# Variants of a minibinder against the flagellar biosynthesis repressor FlbT

The target was FlbT from Hyphomicrobiales.

Target sequence: MTLKVELKPGERIVIGRSVVTNGTSRTSLLIDGQDPVLRERDILRESEADTPAKRIAYAVQMMYLAGTADTVLPIYTELTRGALKAAPSMAPLVETMTNCVLTGQLYKAYREARKLIAHEASIFEHAERGAGLRADGADDGESA

Starting binder sequence: HVPPHVRRAYEERKADLIAAKLQLQIKRYKLKKAGSPAAKKELVEVKKQLAEVIKQLAELIAAFRALEAQ

Predicted complex (target, then binder):
Amino acid sequence: MTLKVELKPGERIVIGRSVVTNGTSRTSLLIDGQDPVLRERDILRESEADTPAKRIAYAVQMMYLAGTADTVLPIYTELTRGALKAAPSMAPLVETMTNCVLTGQLYKAYREARKLIAHEASIFEHAERGAGLRADGADDGESA
Amino acid sequence: HVPPHVRRAYEERKADLIAAKLQLQIKRYKLKKAGSPAAKKELVEVKKQLAEVIKQLAELIAAFRALEAQ
């Protein structure tokens, strides 16, 4: 698999077990190999995985870094079942992500998991807008 | 054109069927990796169950699209 990665000055990436730090100029890399590649800023820490979608993304990140889904599948299954029960609108993204997991496309699965985080954020934003709208426009006329 | 409570029921049922589909796909994956004679026998039943869930999901989507078109 060939990855093209553009790095800003000082930006770091993880390749397998190594950390590569860019120098003082923007650099473009072509990376061939089987090792996982992640920008350091894209690595999700366990302590940061504080929502259902982030916990799922963390699980998929573990699969990608390990090069296999197998040991993480039980945790992944529980997390996705719970997320779908709480937020049915996640179902199309979870379906796409799971297909990637089960076909060994773990980098693609991780990218789909990040889309799931973005979708979850939009759910929270919509709920806040609705709540704010009700607080402002308590004009839902109840006759009395 | 679809009342909100009908759309919500549709989305919930669709999510239930997708969850069932995913569970069967993961089971199929595990049985394929095990590869034992018992796993191969169980795989036949899982494939049948998966085909049924896929059919139900397709029927649900088609029914909802027909309702939306009214």

All structures and binding outcomes described here were computed, not measured.

## The contact face of the binder's first helix

The first mutant was Ala15Glu + Ile26Arg + Tyr29Leu. In the starting binder, Ala15 rested on target Pro88, Ile26 lay against target Thr77 and Leu102, and Tyr29 touched target Asp70, Leu73 and Leu102 while hydrogen bonding to Asp70. The mutant ranked far worse than the start, which remained the running best. No reliable binding pose emerged. Putting charges into two nonpolar contacts and removing the ring could each have hurt, but their effects were not separated.

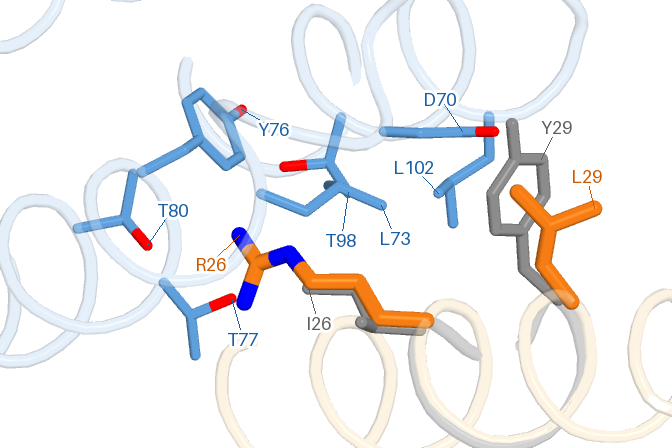
Tyr29Leu and Ile26Arg laid onto the earlier pose near target Asp70, Leu73, Thr77 and Leu102, with old side chains gray, new ones orange and target residues blue. Dashes in these pictures mark polar contacts in a single prediction; only those that persist from model to model count as bonds in the text.

Tyr29Arg + Lys33Glu changed both binder residues that engaged target Asp70, the tyrosine through a hydrogen bond and the lysine through a salt bridge. The modelled interaction became much weaker, and the binder could not be placed with confidence. Glutamate would be expected to repel Asp70, while arginine probably made a poor substitute for a ring lying against leucines.

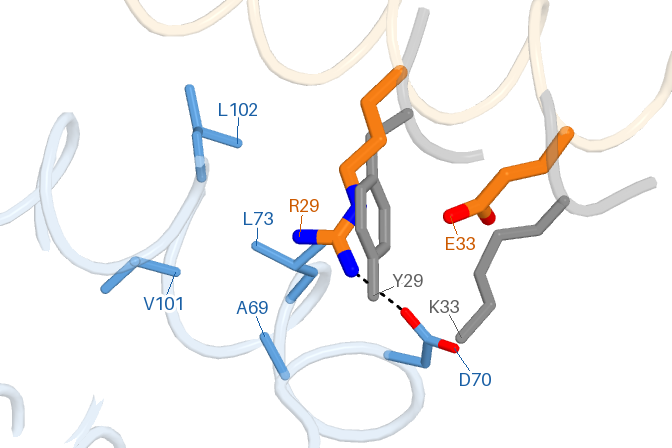
Tyr29Arg and Lys33Glu beside target Asp70, Leu73 and Leu102.

Lys21Arg + Gln23Asp + Tyr29Met altered a salt bridge to target Glu95, a glancing contact with target Arg81, and the tyrosine's contacts around target Asp70. This combination ranked far lower, with no dependable structure to inspect. Arginine kept the positive charge, so losing the tyrosine's ring and hydroxyl was a plausible cause, though not an isolated one.

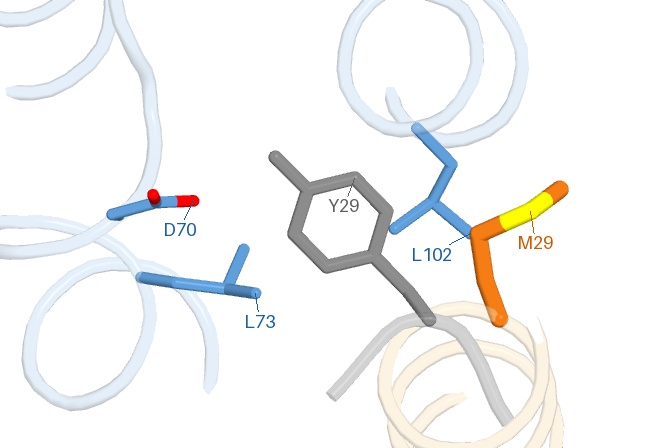
Tyr29Met with target Asp70, Leu73 and Leu102.

Ile18Lys replaced a side chain that sat against target Ala91 and Glu95. On its own, it made the modelled interaction far weaker and left the pose uncertain. A lysine near a glutamate can look attractive, but glutamate also has a short hydrocarbon stem. That stem and the alanine likely offered a surface better suited to isoleucine than to a charge that needs water around it.

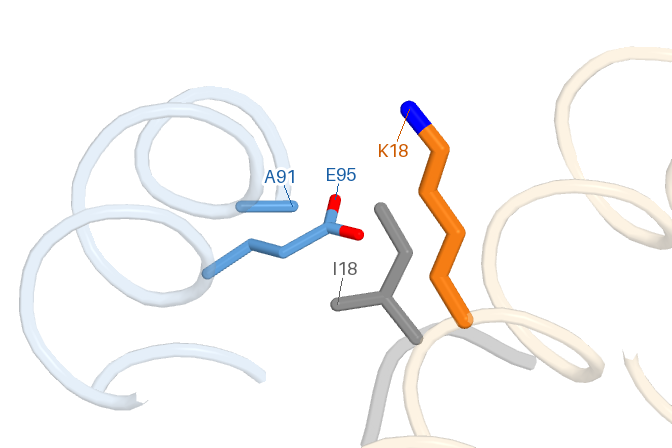
Ile18Lys next to target Ala91 and Glu95.

In Leu22Ser + Lys33His, the outgoing leucine had nestled against target Val94, Glu95 and Thr98, and the lysine had paired with target Asp70. The mutant ranked worse than the running best. Ser22 only grazed Glu95 and Thr98, and His33 kept a faint contact with Asp70 without the salt bridge. Serine was probably too small to fill the space, and histidine too short and too seldom charged to stand in for lysine.

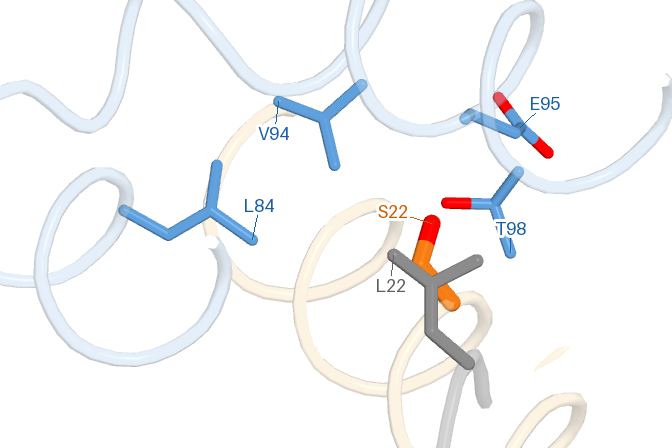
Leu22Ser among target Leu84, Val94, Glu95 and Thr98.

## Around target Pro88 and Asp70

Ala15Met lengthened the small binder residue resting on target Pro88. The result ranked far lower, and the prediction did not settle on a trustworthy complex. A long, flexible methionine may have fitted this spot poorly, but there were no contacts to show why.

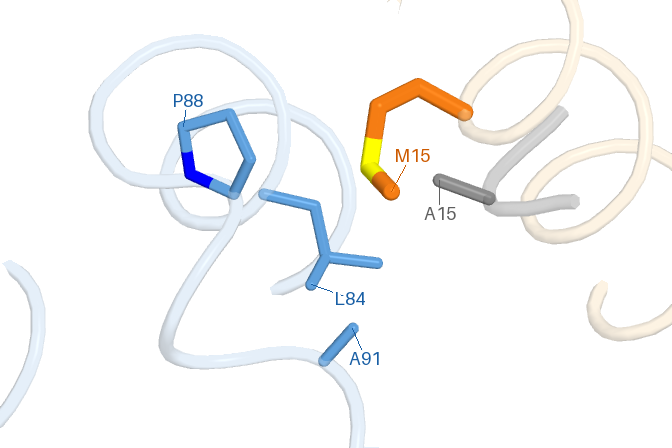
Ala15Met near target Leu84, Pro88 and Ala91.

Tyr29Phe removed only the hydroxyl that hydrogen bonded to target Asp70, keeping the ring that lay against target Leu73 and Leu102. The modelled interaction got weaker. Phe29 still touched both leucines, but it lost Asp70 and the binder shifted. This comparison suggested that tyrosine did two jobs, with the ring covering nonpolar surface and the hydroxyl helping to fix the binder's position.

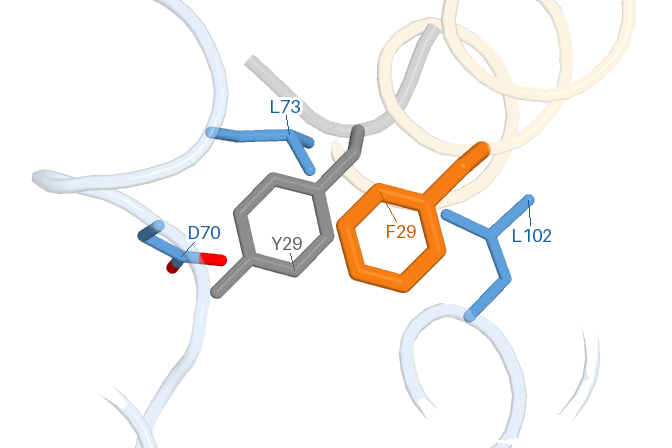
Tyr29Phe beside target Asp70, Leu73 and Leu102.

Ala15Trp + Lys21Asn changed the contact with target Pro88 together with the salt bridge to target Glu95. The pair ranked much worse and gave no credible pose. Tryptophan may have been too bulky, and the short, neutral asparagine could not preserve an ion pair. Either might have accounted for the drop.

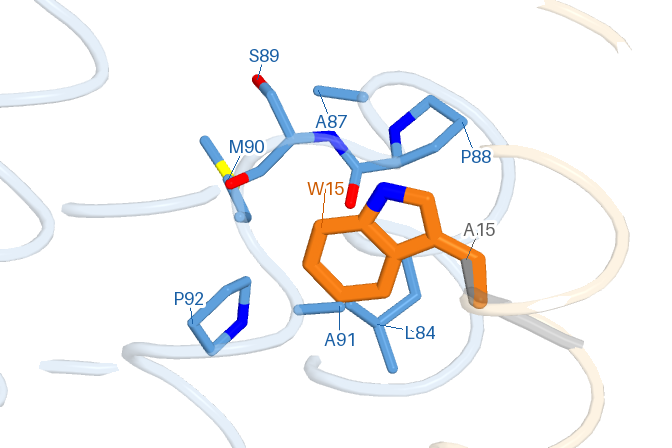
Ala15Trp laid onto the earlier pose near target Leu84, Pro88 and Ala91.

## The middle of the helix, facing target Thr77 and Arg81

Glu11Arg + Ile26Glu + Lys33Thr replaced a residue that brushed target Pro88, the isoleucine against target Thr77 and Leu102, and the lysine paired with target Asp70. A much weaker modelled interaction followed, with the binder's placement unresolved. Burying a carboxylate beside Leu102 would likely have been costly, on top of giving up the salt bridge.

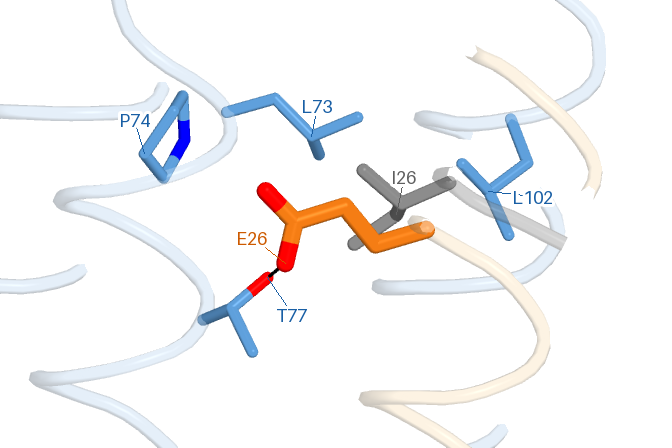
Ile26Glu with target Leu73, Pro74, Thr77 and Leu102.

Gln23Glu put a negative charge on a binder side chain that had made only slight contact with target Arg81. It ranked better and became the running best, so Glu23 was carried forward. The glutamate formed a salt bridge with Arg81 and also lay against target Thr77. Because glutamine and glutamate have nearly the same shape, the complementary charge was the likely source of the gain.

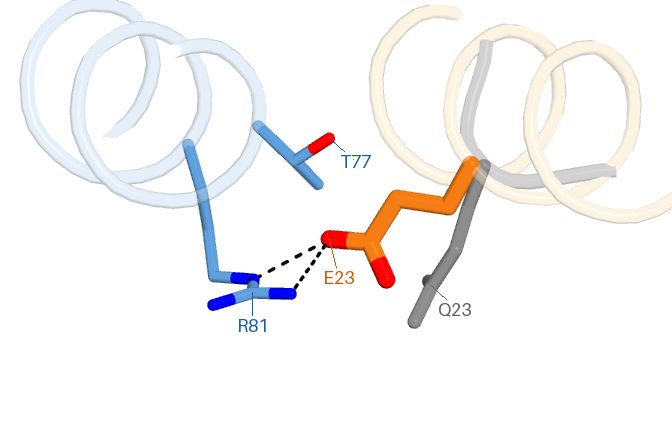
Gln23Glu beside target Thr77 and Arg81.

Glu23Leu + Ile26Gln + Glu68Ala changed that new partner of Arg81, the isoleucine now touching target Leu73, Thr77 and Leu102, and a residue on the binder's second helix with no lasting target contact. Against the running best it ranked far lower. The pose moved, and Leu23 merely skimmed Thr77, with the salt bridge gone. Gln26 kept Leu73 and Thr77 and hydrogen bonded to the threonine, but lost Leu102. The added hydrogen bond apparently did not repay the lost ion pair and hydrophobic contact.

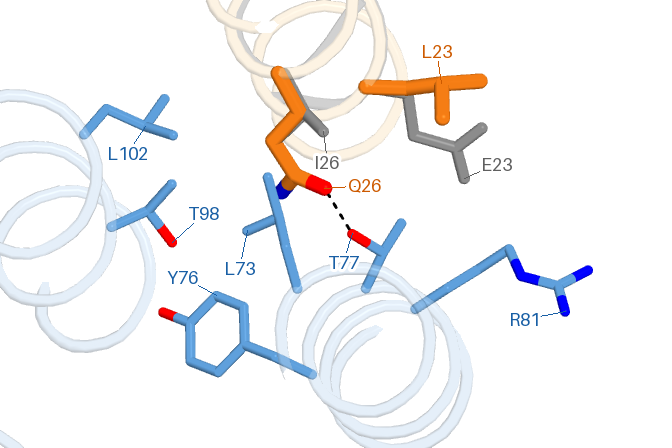
Ile26Gln and Glu23Leu near target Leu73, Thr77, Arg81 and Leu102.

Tyr10Phe + Glu11Asp + Leu22Pro involved a tyrosine without a stable target contact, a glutamate at the fringe of target Pro88, and the leucine against target Val94, Glu95 and Thr98. The modelled interaction weakened greatly. Neither Phe10 nor Asp11 held a contact, and Pro22 touched target Leu84 instead of the leucine's partners. Binder Ile18 traded target Glu95 for Leu84 and Ile26 gained target Tyr76, while Ala15 and Tyr29 lost their packing against target Pro88 and Asp70, respectively. Proline lacks the backbone NH that a helix uses for hydrogen bonding, so a distorted helix could explain such widespread changes.

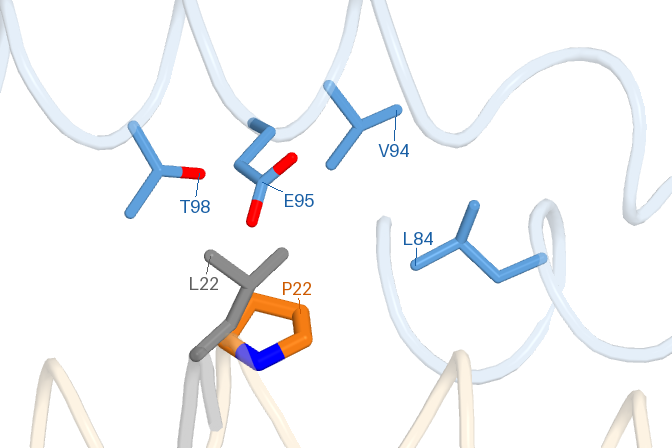
Leu22Pro among target Leu84, Val94, Glu95 and Thr98.

## Toward target Leu102 and Asp70

Glu23Gln + Gln25Ile reverted the residue paired with target Arg81 and replaced a glutamine that lightly touched target Leu102. The mutant ranked much worse, and no convincing complex was predicted. Removing the salt bridge probably contributed. However, the starting binder had a defined interface with Gln23, so Ile25 may have added a penalty that the contacts did not explain.

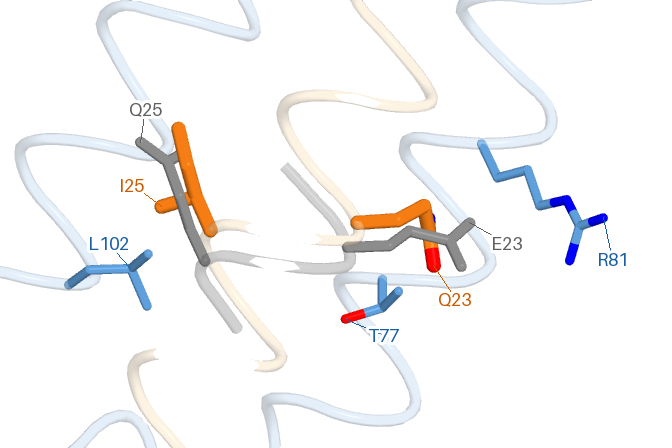
Glu23Gln and Gln25Ile with target Thr77, Arg81 and Leu102.

Tyr29Val + Lys33Thr put short, branched side chains in place of the two that bonded to target Asp70. The modelled interaction was far weaker, without a reliable pose. Valine had no hydroxyl to offer and probably could not cover target Leu73 and Leu102 as the ring had, while threonine lacked lysine's reach and charge.

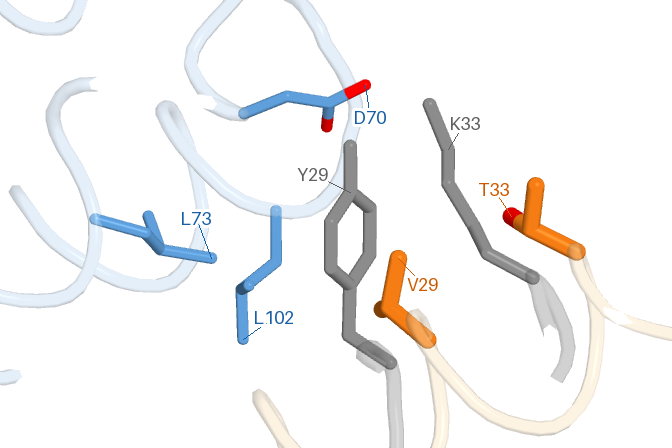
Tyr29Val and Lys33Thr beside target Asp70, Leu73 and Leu102.

## The surface between target Leu84 and Glu95

Asp16Gln + Leu22Arg + Glu68Tyr altered a marginal contact with target Lys85, the leucine against target Val94, Glu95 and Thr98, and a second-helix position outside the interface. It ranked far below the running best, and its binding geometry was uncertain. Arg22 was the likeliest cause, since it brought a long, charged group into a site that had held a compact hydrophobic one, although it was never tested alone.

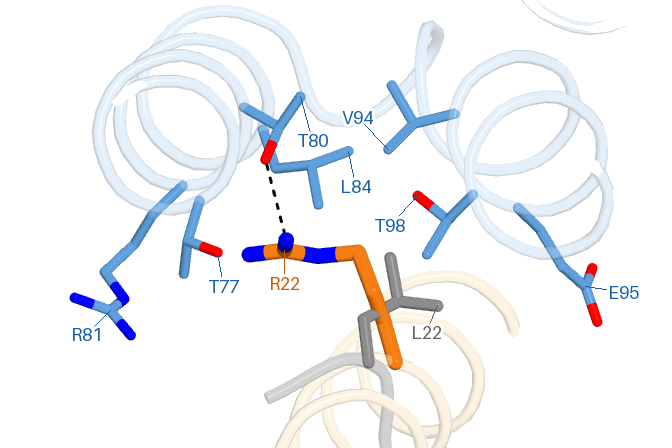
Leu22Arg near target Arg81, Leu84, Val94, Glu95 and Thr98.

Leu22Ile + Arg65Lys exchanged the same leucine for its isomer and changed a second-helix arginine that had no regular partner on the target. The modelled interaction got stronger, and both mutations passed into the new running best. Ile22 kept target Val94, Glu95 and Thr98, and Lys65 stayed out of the interface. Binder Lys33 lost its packing against target Asp70 but kept the salt bridge. Isoleucine's shape may have fitted better, but the contacts did not explain the gain or assign it to either mutation.

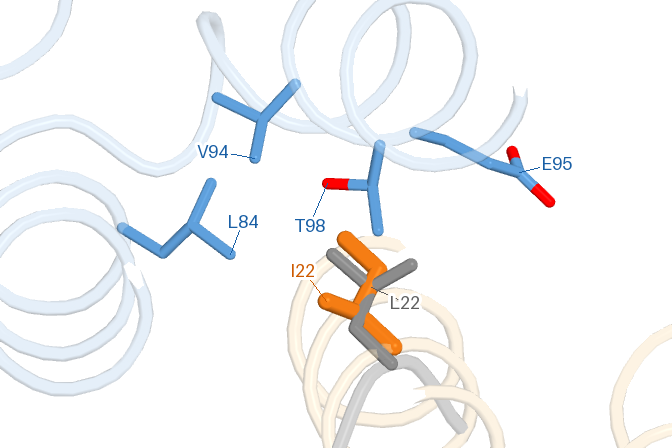
Leu22Ile with target Leu84, Val94, Glu95 and Thr98.

Ala15Leu + Ala19Ile + Lys65Arg enlarged two binder alanines, one on target Pro88 and one just reaching target Leu84, and restored arginine at noncontacting position 65. This mutant ranked higher and became the running best. Leu15 touched both Leu84 and Pro88, Ile19 lay against target Leu84 and Lys85, and Arg65 made no lasting contact. Elsewhere, binder Glu23 settled against target Thr77 again, while Ile22 lost target Val94, and both Ile22 and Ile26 lost target Thr98.

Extra hydrophobic coverage around Leu84 probably outweighed those losses, though no single mutation could be credited. Since methionine alone at position 15 had ranked far worse, the benefit may have depended on leucine's shape or on having Ile19 one helical turn away.

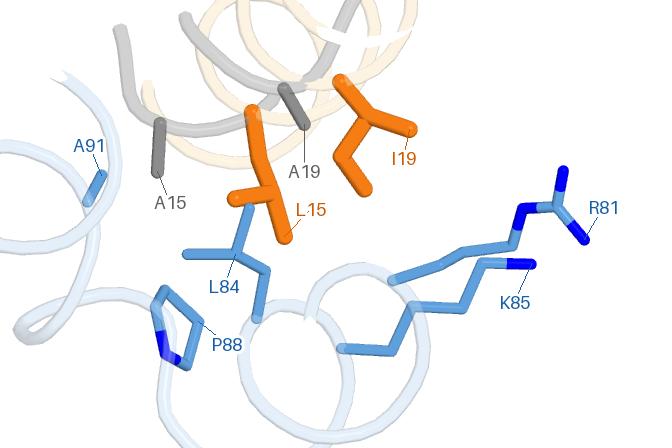
Ala15Leu and Ala19Ile beside target Leu84, Lys85 and Pro88.

Ile18Lys + Lys33Met + Ala69Glu replaced the isoleucine against target Ala91 and Glu95, the lysine paired with target Asp70, and a second-helix alanine outside the interface. The modelled interaction became much weaker. Lys18 and Met33 made only faint contact with those partners, and binder Lys21 lost its salt bridge to Glu95, although Ile26 regained target Thr98. The drop agreed with the earlier result for Ile18Lys alone, and losing the ion pair at Asp70 probably added to it.

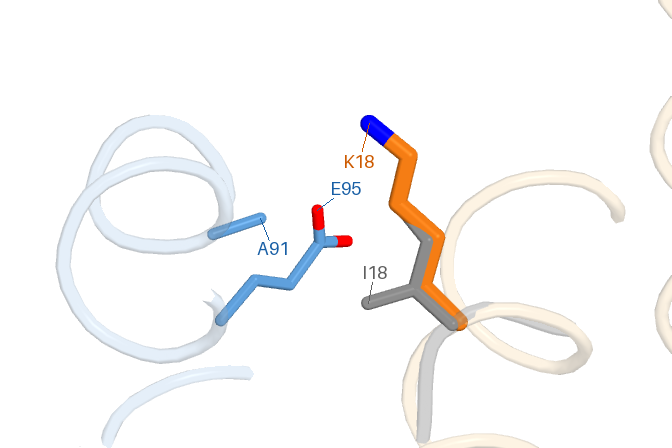
Ile18Lys near target Ala91 and Glu95.

## The interface as a whole

The best design overall carried Ala15Leu + Ala19Ile + Leu22Ile + Gln23Glu relative to the start. It ranked far better than the starting binder, and its interface was predicted with confidence.

Final binder sequence: HVPPHVRRAYEERKLDLIIAKIELQIKRYKLKKAGSPAAKKELVEVKKQLAEVIKQLAELIAAFRALEAQ

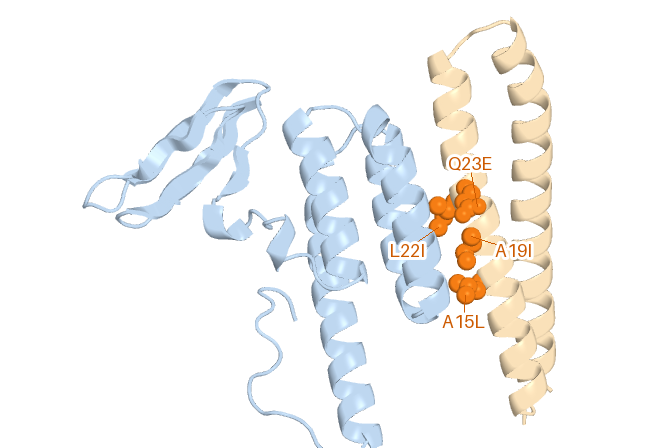
The whole final complex, with the target pale blue, the binder pale orange and the side chains that differ from the start as orange spheres.

The predictions favored a binder helix with a stripe of branched hydrophobic side chains. Leu15 and Ile19 together covered target Leu84, Lys85 and Pro88. Ile18 lay on target Ala91 and Glu95, Ile22 also met Glu95, and Ile26 sat among target Leu73, Tyr76, Thr77 and Leu102. At binder position 29 they favored tyrosine, with its ring against target Leu73 and Leu102 and its hydroxyl bonded to target Asp70.

Along that stripe, the preferred design matched the target's charges: binder Lys21 with target Glu95, Glu23 with target Arg81, and Lys33 with target Asp70. The evidence was cleanest for Glu23, because the two lysines were only ever changed alongside other residues.

The rankings argued against lysine at binder position 18, methionine at 15 as a lone change, and removing the hydroxyl at 29. With less certainty, because the mutations came in groups, they also disfavored charges at 15, 22 or 26, tryptophan at 15, serine or proline at 22, isoleucine at 25, glutamine at 26, nonaromatic residues at 29, and giving up the salt bridges.